Interviewer: The target is a cyclic nucleotide-binding domain-containing protein from Chryseobacterium.

Target sequence: MISETYLRSYGAIEKNYKKASLIFSVGSLQENYYQIIEGIVKLSFSGLDERDKTFKLLRKGECISLYSIFVEMPLLHNALTITDCSIMIMSKKCFFKMIM

Starting minibinder: SKEKEELKELLIELAIGVKKIGPKGVRKREKKKIKRIKELLPMLTLEDYKQVIEEVLREVRGMGWAPETNHEIMEFLRQLIVELLLN

Modelled complex:
């Protein structure tokens, strides 16, 4: 979505996640912008049965979720790595500085 | 403000459009509205964007659509705003 060079110029950092790592969970407030450098991330809704609730898979170049960046509300879904992932992370403050 | 209300109305119209014809259909058929949104964005503050997006989310949730549909719509609208601000 946004070039990795451009993100780094505004203070984004790369973080590595092992397979099956939780990036964020239902009920948390998103404090960062996340963009996938490498790997696969799944989004799922929380429910009584967490299996088979995946509603989206995200790959290289996709942002994980902008849902709560503009809306100061708890997340309605989890983000979990399916593979080992490398993810560009930028604070919410830096993200807004970049786009404003 | 007048600009904030106009932005909200345009975004609600695009949300309905995404439901009807999908994100790609909206980008092809609603270029006039997207251009007007681009013109409005510089007139507004970050706090205005947050307020408008929150109000649009409440409207979208009131339409009775599936949670997955609401997620797709709101992600489209937020990504569009980011694209227009960066370009």
């Amino acid at each position: 979505m946004i070039s990795e060079t451009y993100l780094r110029s505004y203070g984004a950092i790369e973080k590595n996640y092992k397979k099956a790592s939780l990036i964020f969970s239902v009920g948390s407030l998103q404090e960062n912008y996340y963009q996938i450098i490498e790997g696969i991330v799944k989004l799922s809704f929380s429910g009584l049965d967490e299996r088979d609730k995946t509603f989206k898979l995200l790959r290289k170049g996709e942002c994980i979720s902008l849902y709560s960046i503009f809306v100061e509300m708890p997340l309605l879904h989890n983000a979990l790595t399916i593979t080992d992932c490398s993810i560009m992370i930028m604070s919410k403050k830096c993200f807004f500085k970049m786009i404003m | 403000s007048k600009e904030k209300e106009e932005l909200k109305e345009l975004l609600i119209e695009l949300a309905i459009g995404v439901k009807k014809i999908g994100p790609k259909g909206v980008r092809k058929r609603e270029k006039k509205k997207i251009k007007r949104i681009k013109e409005l964005l510089p007139m507004l503050t970050l706090e205005d964007y947050k307020q408008v997006i929150e109000e649009v989310l409440r409207e979208v949730r009131g339409m009775g659509w599936a949670p997955e549909t609401n997620h797709e719509i709101m992600e489209f609208l937020r990504q569009l705003i980011v694209e227009l601000l960066l370009n």

Designer: Every structure and binding outcome here is a computed prediction, and none comes from an experiment.

Interviewer: What does the binder substitution p.Glu54Arg do?

Designer: Glu54, in the binder's helix 3, only grazes target Val71. The mutant is far superior by the score and becomes the incumbent. Arg54 just brushes target Phe70, Val71 and Glu72, while binder Lys50 gains packing against Glu72. Replacing a negative charge with a positive one near that acidic residue probably helps.

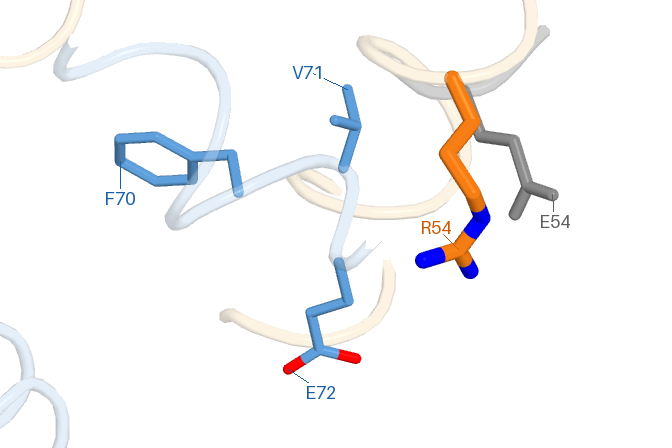
The p.Glu54Arg site, with the old side chain in gray, the new one in orange, and target Phe70, Val71 and Glu72 in blue. Here and below, any dashes link polar atoms that lie close in one sampled model; a bond that most other predictions lack is treated as absent in the text.

Interviewer: How about p.Leu85Trp, in helix 4?

Designer: Leu85 rests against target Ile99. With tryptophan, the design is much less likely to bind, by the model. Trp85 contacts target Ile99 and Met100 and hydrogen-bonds to the Ile99 backbone, but binder Tyr49, Ile53 and Leu57 each lose a contact. The bulky ring may shift how helix 3 sits.

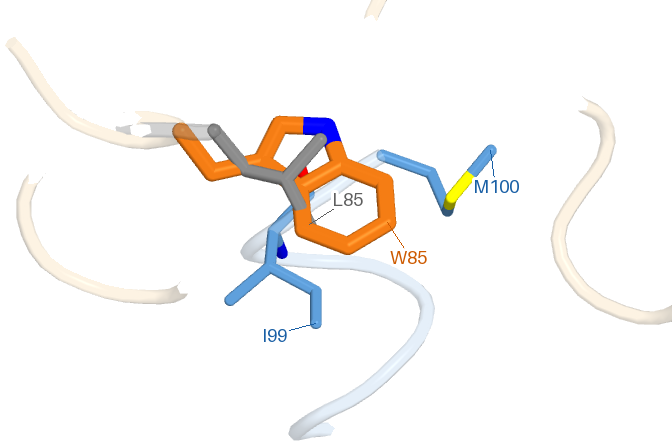
Substitution p.Leu85Trp beside target Ile99 and Met100.

Interviewer: What happens with p.Leu46Met and p.His71Asn together?

Designer: Leu46 in helix 3 touches target Phe96 and Met100, and His71 in helix 4 touches target Phe55, Ser65 and Tyr67. By the score, this mutant is far inferior to the incumbent. It cannot be placed reliably on the target, so no contacts explain the result, and neither substitution can be singled out.

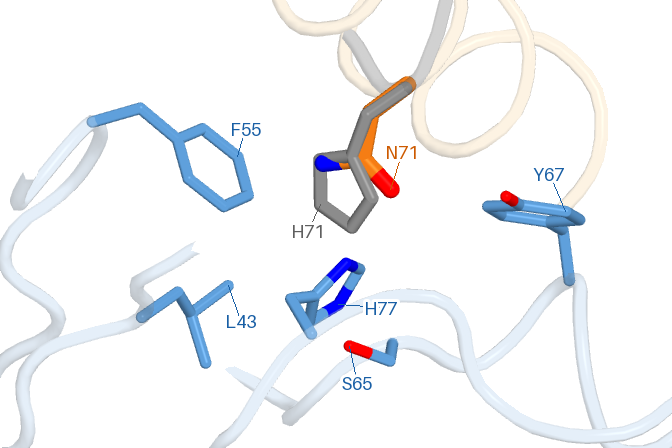
Substitution p.His71Asn among target Phe55, Ser65, Tyr67 and His77.

Interviewer: And p.Leu46Arg alone?

Designer: Leucine there covers target Phe96 and Met100. Arginine makes binding far less likely, by the model. It keeps Phe96 but lets go of Met100, and binder Lys50 comes away from target Phe70 and Phe96. A charged group seems poorly suited to this hydrophobic patch.

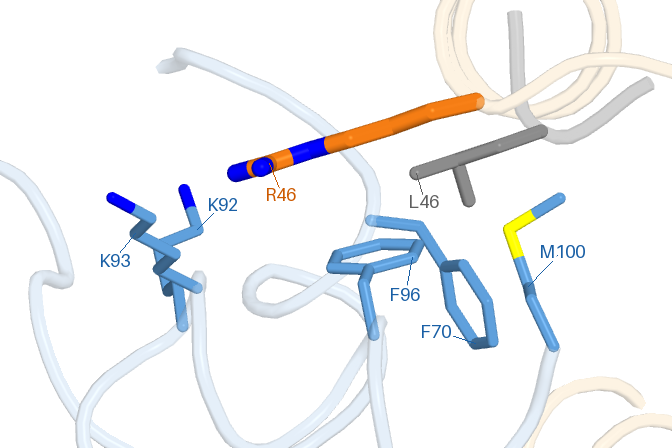
Substitution p.Leu46Arg with target Phe70, Lys92, Lys93, Phe96 and Met100.

Interviewer: What about p.Arg61Glu with p.Leu85Phe?

Designer: Arg61, in helix 3, skims target Met73 and Leu76, while Leu85 lies on target Ile99. The pair is greatly inferior by the score. Glu61 has no lasting contact, and Phe85 adds target Met100 while binder Val82 loses Ile99. Crowding by an aromatic ring would fit the tryptophan result, but the charge reversal could also contribute.

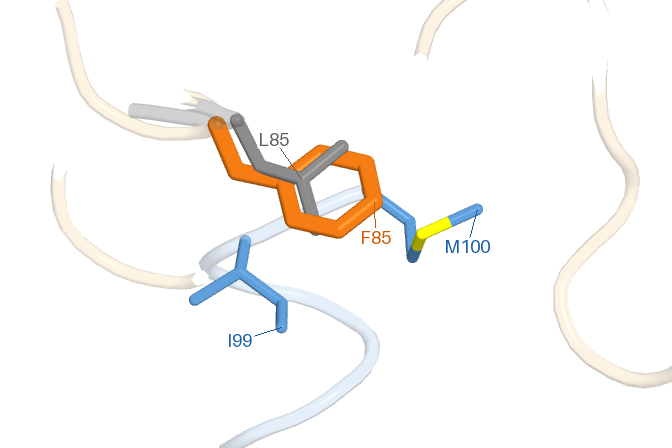
Substitution p.Leu85Phe next to target Ile99 and Met100.

Interviewer: How do p.Pro67Asp and p.Gln79His fare together?

Designer: Both are in helix 4, where Pro67 meets target Phe45 and Gln79 lightly touches target Met1. By the model, the mutant is less likely to bind. Asp67 stays on Phe45 and His79 reaches target Cys63 and Leu66, while helix 3 loses some contacts. A carboxylate beside a phenyl ring may be unfavorable, though its effect is not isolated.

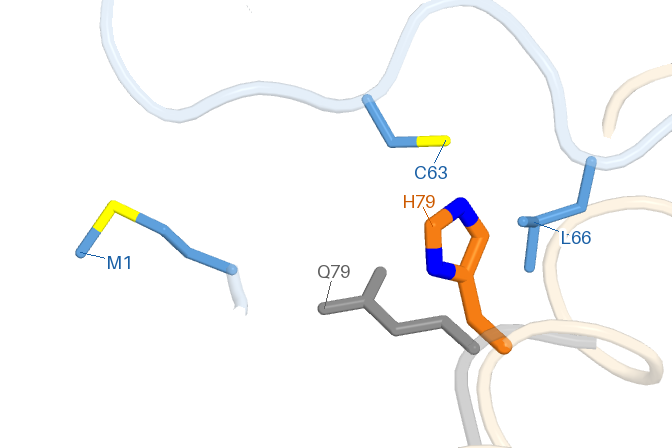
Substitution p.Gln79His with target Met1, Cys63 and Leu66.

Interviewer: What does p.His71Met bring?

Designer: His71 sits against target Phe55, Ser65 and Tyr67. Methionine is far inferior by the score. It keeps Phe55 and Tyr67 and adds target Phe45, Leu76 and His77, but leaves Ser65. Wider contact does not rescue it, perhaps because a compact, polar ring suits the serine's surroundings better than a flexible, nonpolar chain.

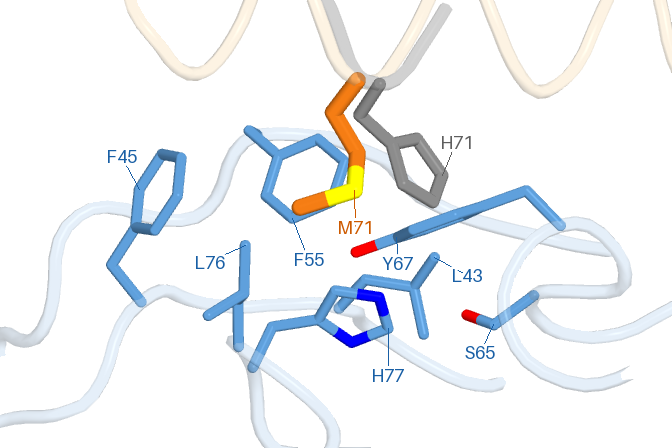
Substitution p.His71Met amid target Phe45, Phe55, Ser65, Tyr67, Leu76 and His77.

Interviewer: And p.Arg54Ile?

Designer: Arg54 is in faint contact with target Phe70, Val71 and Glu72. Binding becomes much less likely, by the model. Ile54 settles on Val71, but binder Lys50 loses its salt bridge to Glu72. With both glutamate and isoleucine trailing arginine, positive charge appears more valuable here than hydrophobic packing.

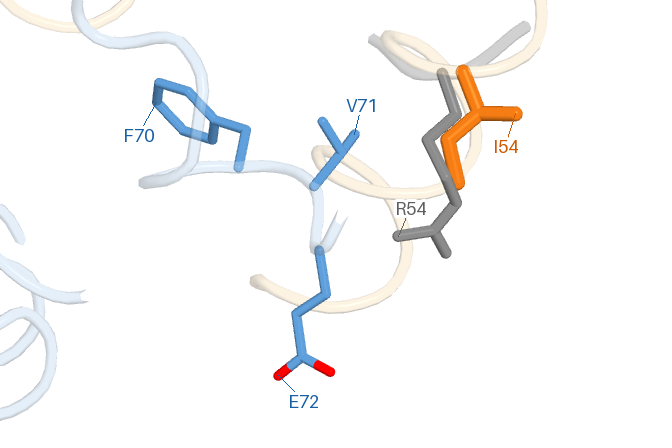
Substitution p.Arg54Ile near target Phe70, Val71 and Glu72.

Interviewer: What follows from p.His71Arg?

Designer: This replaces the histidine lying on target Phe55, Ser65 and Tyr67, and the result is far inferior by the score. No dependable arrangement of the complex emerges. Arginine may be too long or too strongly charged for the site, but there are no contacts to confirm that.

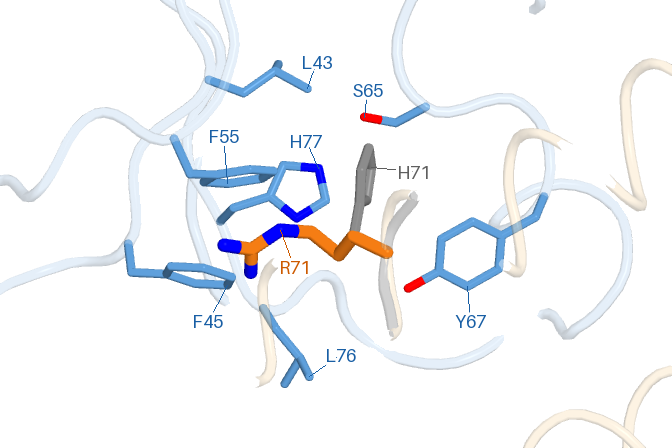
Substitution p.His71Arg overlaid on the incumbent's pose, with target Phe55, Ser65 and Tyr67.

Interviewer: How about p.Ile53Met combined with p.Arg58Phe?

Designer: In helix 3, Ile53 contacts target Phe70 and Val71, whereas Arg58 has no regular partner on the target. This mutant is more likely to bind, by the model, and both substitutions pass into the new incumbent. Met53 keeps only Phe70, Phe58 still has no stable contact, and binder His71 gains a hydrogen bond to target Ser65. The contacts offer no clear explanation, and neither substitution can take the credit alone.

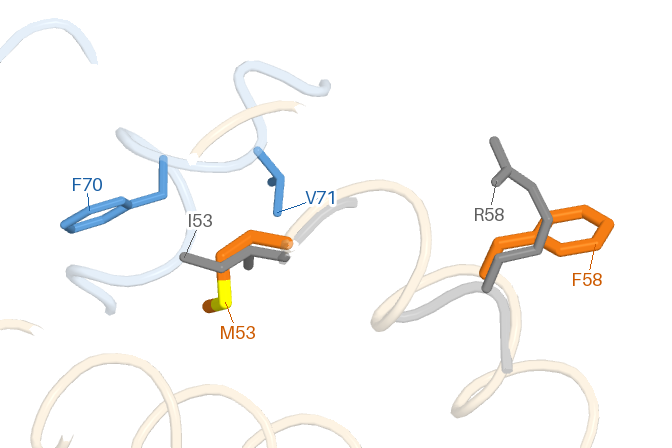
Substitutions p.Ile53Met and p.Arg58Phe with target Phe70 and Val71.

Interviewer: What does p.Leu57Ala do to that incumbent?

Designer: Leu57, also in helix 3, leans on target Val71. By the score, alanine is inferior by a wide margin. It makes no persistent contact, and the salt bridge that binder Arg54 now forms with target Glu72 disappears, as does the hydrogen bond from binder His71. Leucine's reach probably helps hold this helix in place.

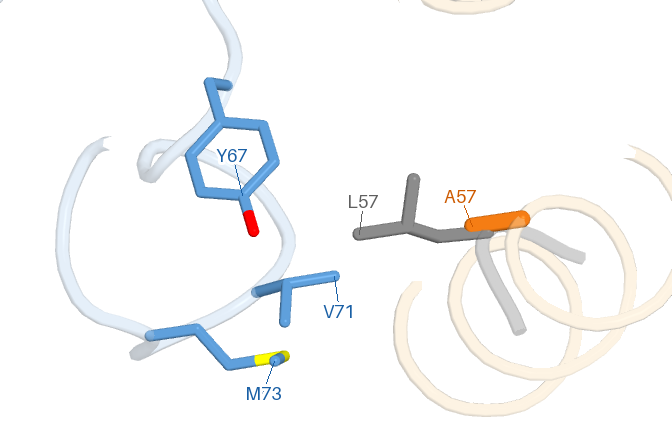
Substitution p.Leu57Ala with target Tyr67, Val71 and Met73.

Interviewer: And p.Leu46Lys?

Designer: Leu46 still lies against target Phe96 and Met100. The lysine mutant is far less likely to bind, by the model. Lys46 touches both residues, although binder His71 loses its hydrogen bond to target Ser65. As with arginine, the likely cost is drawing a charge out of water onto a nonpolar surface.

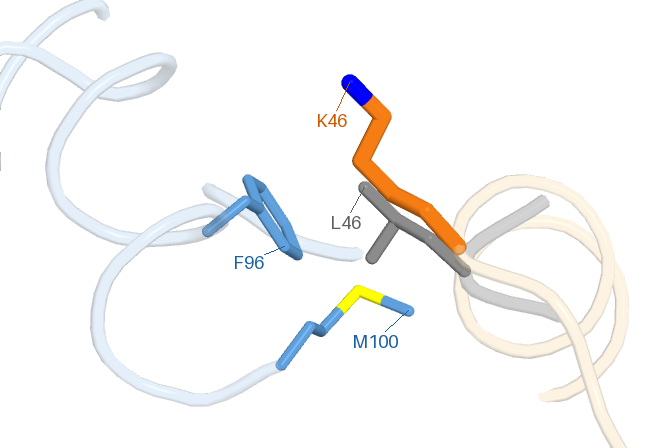
Substitution p.Leu46Lys beside target Phe96 and Met100.

Interviewer: What comes of p.Arg54Glu plus p.Val82Ala?

Designer: Arg54 touches target Val71 and pairs with Glu72, while Val82 in helix 4 nestles among target Phe70, Phe95 and Ile99. The double mutant is far inferior by the score, and its position on the target is uncertain. Undoing the earlier gain at position 54 might account for this alone, so the cost of shrinking Val82 remains unknown.

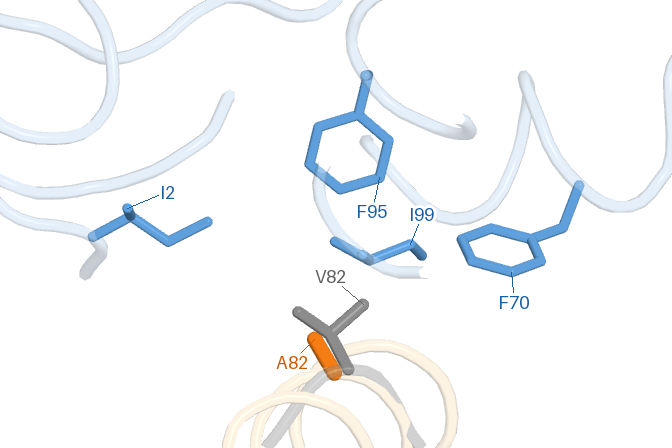
Substitution p.Val82Ala overlaid on the incumbent's pose, with target Ile2, Phe70, Phe95 and Ile99.

Interviewer: How does p.Lys50Arg fare alongside p.Arg61Phe?

Designer: Lys50 lies along target Phe70 and Phe96 and forms a salt bridge with Glu72, and Arg61 now contacts target Leu76. By the model, the mutant is much less likely to bind. Phe61 retains Leu76. Arg50 keeps the bridge but leaves Phe70 and approaches target Lys92, while binder Arg54 loses its own bridge. Repulsion between positive charges is plausible, though either substitution could be responsible.

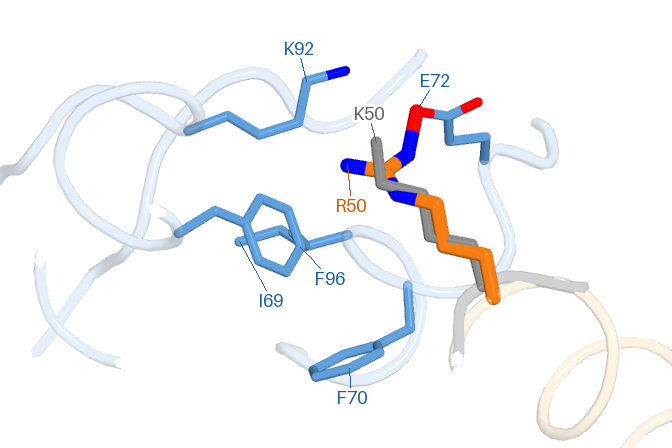
Substitution p.Lys50Arg among target Phe70, Glu72, Lys92 and Phe96.

Interviewer: What about p.Tyr49Ile?

Designer: Tyr49, in helix 3, touches target Met100. Isoleucine is superior by the score, making this mutant the incumbent. Ile49 contacts target Phe70 as well as Met100, and binder Leu85 now reaches Met100 too. The smaller, branched side chain may let both helices fit this hydrophobic surface more closely.

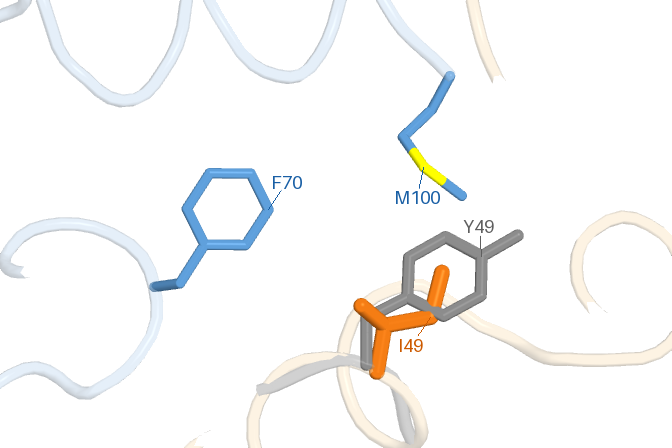
Substitution p.Tyr49Ile with target Phe70 and Met100.

Interviewer: And p.Leu57Pro?

Designer: Leu57 is packed against target Val71. Proline leaves the design far less likely to bind, by the model. It holds no steady contact, and binder Ile49 and Lys50 both lose target Phe70. Like alanine, it lacks leucine's reach, and with no backbone amide hydrogen to donate it may also distort the helix.

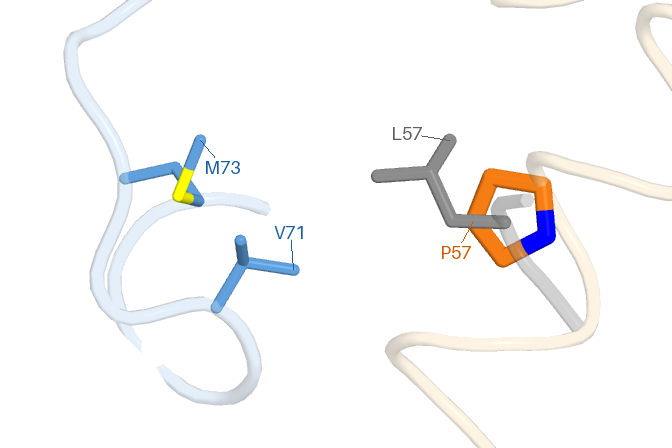
Substitution p.Leu57Pro near target Val71 and Met73.

Interviewer: What is the effect of p.Glu75Met?

Designer: Glu75, in helix 4, touches target Ser65 and Tyr67 and hydrogen-bonds to the backbone of Leu66 and Tyr67. By the score, the mutant is greatly inferior. It has no trustworthy placement from which to read new contacts. Methionine cannot match a carboxylate's hydrogen bonds, which suggests that they anchor the binder.

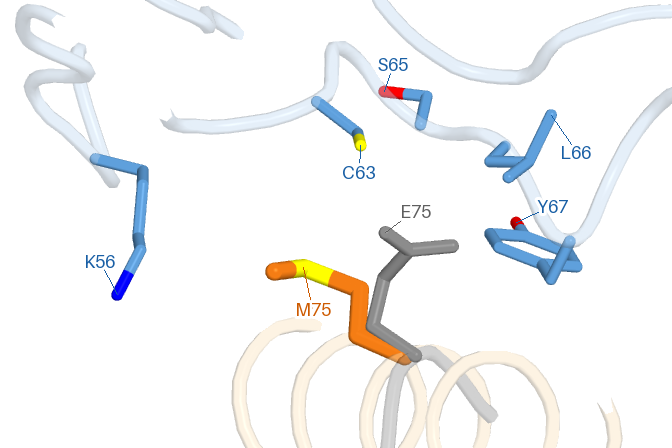
Substitution p.Glu75Met overlaid on the incumbent's pose, with target Ser65, Leu66 and Tyr67.

Interviewer: How does p.Arg78Ala turn out?

Designer: Arg78, in helix 4, lies against target Leu66, Tyr67 and Phe70. The mutant is more likely to bind, by the model, and takes over as incumbent. Ala78 touches the same residues, binder Glu75 gains a hydrogen bond to the backbone of target Ser65, and binder Gln79 reaches target Cys63. A methyl group may be all this largely nonpolar spot needs, letting the helix sit closer without burying a charge.

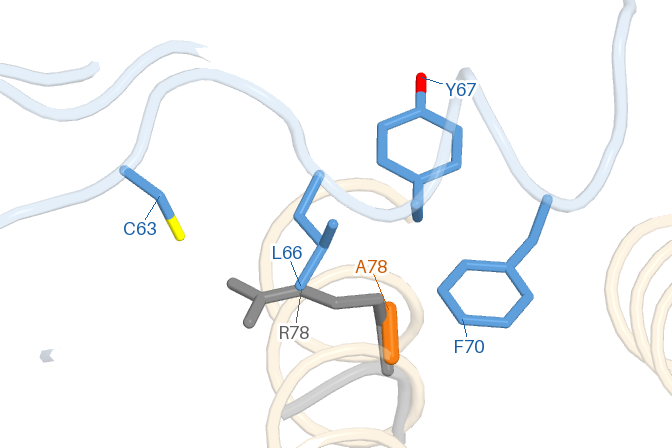
Substitution p.Arg78Ala with target Cys63, Leu66, Tyr67 and Phe70.

Interviewer: Which design is best overall?

Designer: The one carrying p.Tyr49Ile, p.Ile53Met, p.Glu54Arg, p.Arg58Phe and p.Arg78Ala. It is far superior to the start by the score, and its interface is predicted with confidence.

Its sequence: SKEKEELKELLIELAIGVKKIGPKGVRKREKKKIKRIKELLPMLTLEDIKQVMREVLFEVRGMGWAPETNHEIMEFLAQLIVELLLN

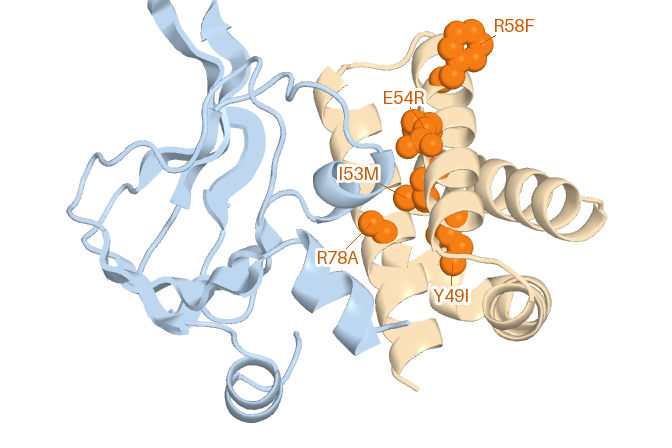
The whole final complex, with the target in pale blue, the binder in pale orange and the side chains that differ from the start as orange spheres.

Interviewer: So what does this target want from a binder?

Designer: The predictions favor two helices covering the hydrophobic surface around target Phe70, Val71, Phe96, Ile99 and Met100. On binder helix 3, that means leucine at 46 and 57 and isoleucine at 49, with the positive charges of Lys50 and Arg54 facing target Glu72. Binder Met53 and Phe58 are supported only as a pair.

On helix 4, they favor histidine at 71, glutamate at 75 to hydrogen-bond with the target backbone from Ser65 to Tyr67, a small side chain at 78 and leucine at 85. Binder Val82 sits centrally in the hydrophobic patch, though it is never varied alone.

They disfavor positive charge at 46, glutamate or isoleucine at 54, alanine or proline at 57, methionine or arginine at 71, methionine at 75 and a bulky ring at 85. Touching more of the target is not enough: the predictions favor side chains whose size and polarity suit their own site and leave both helices well seated.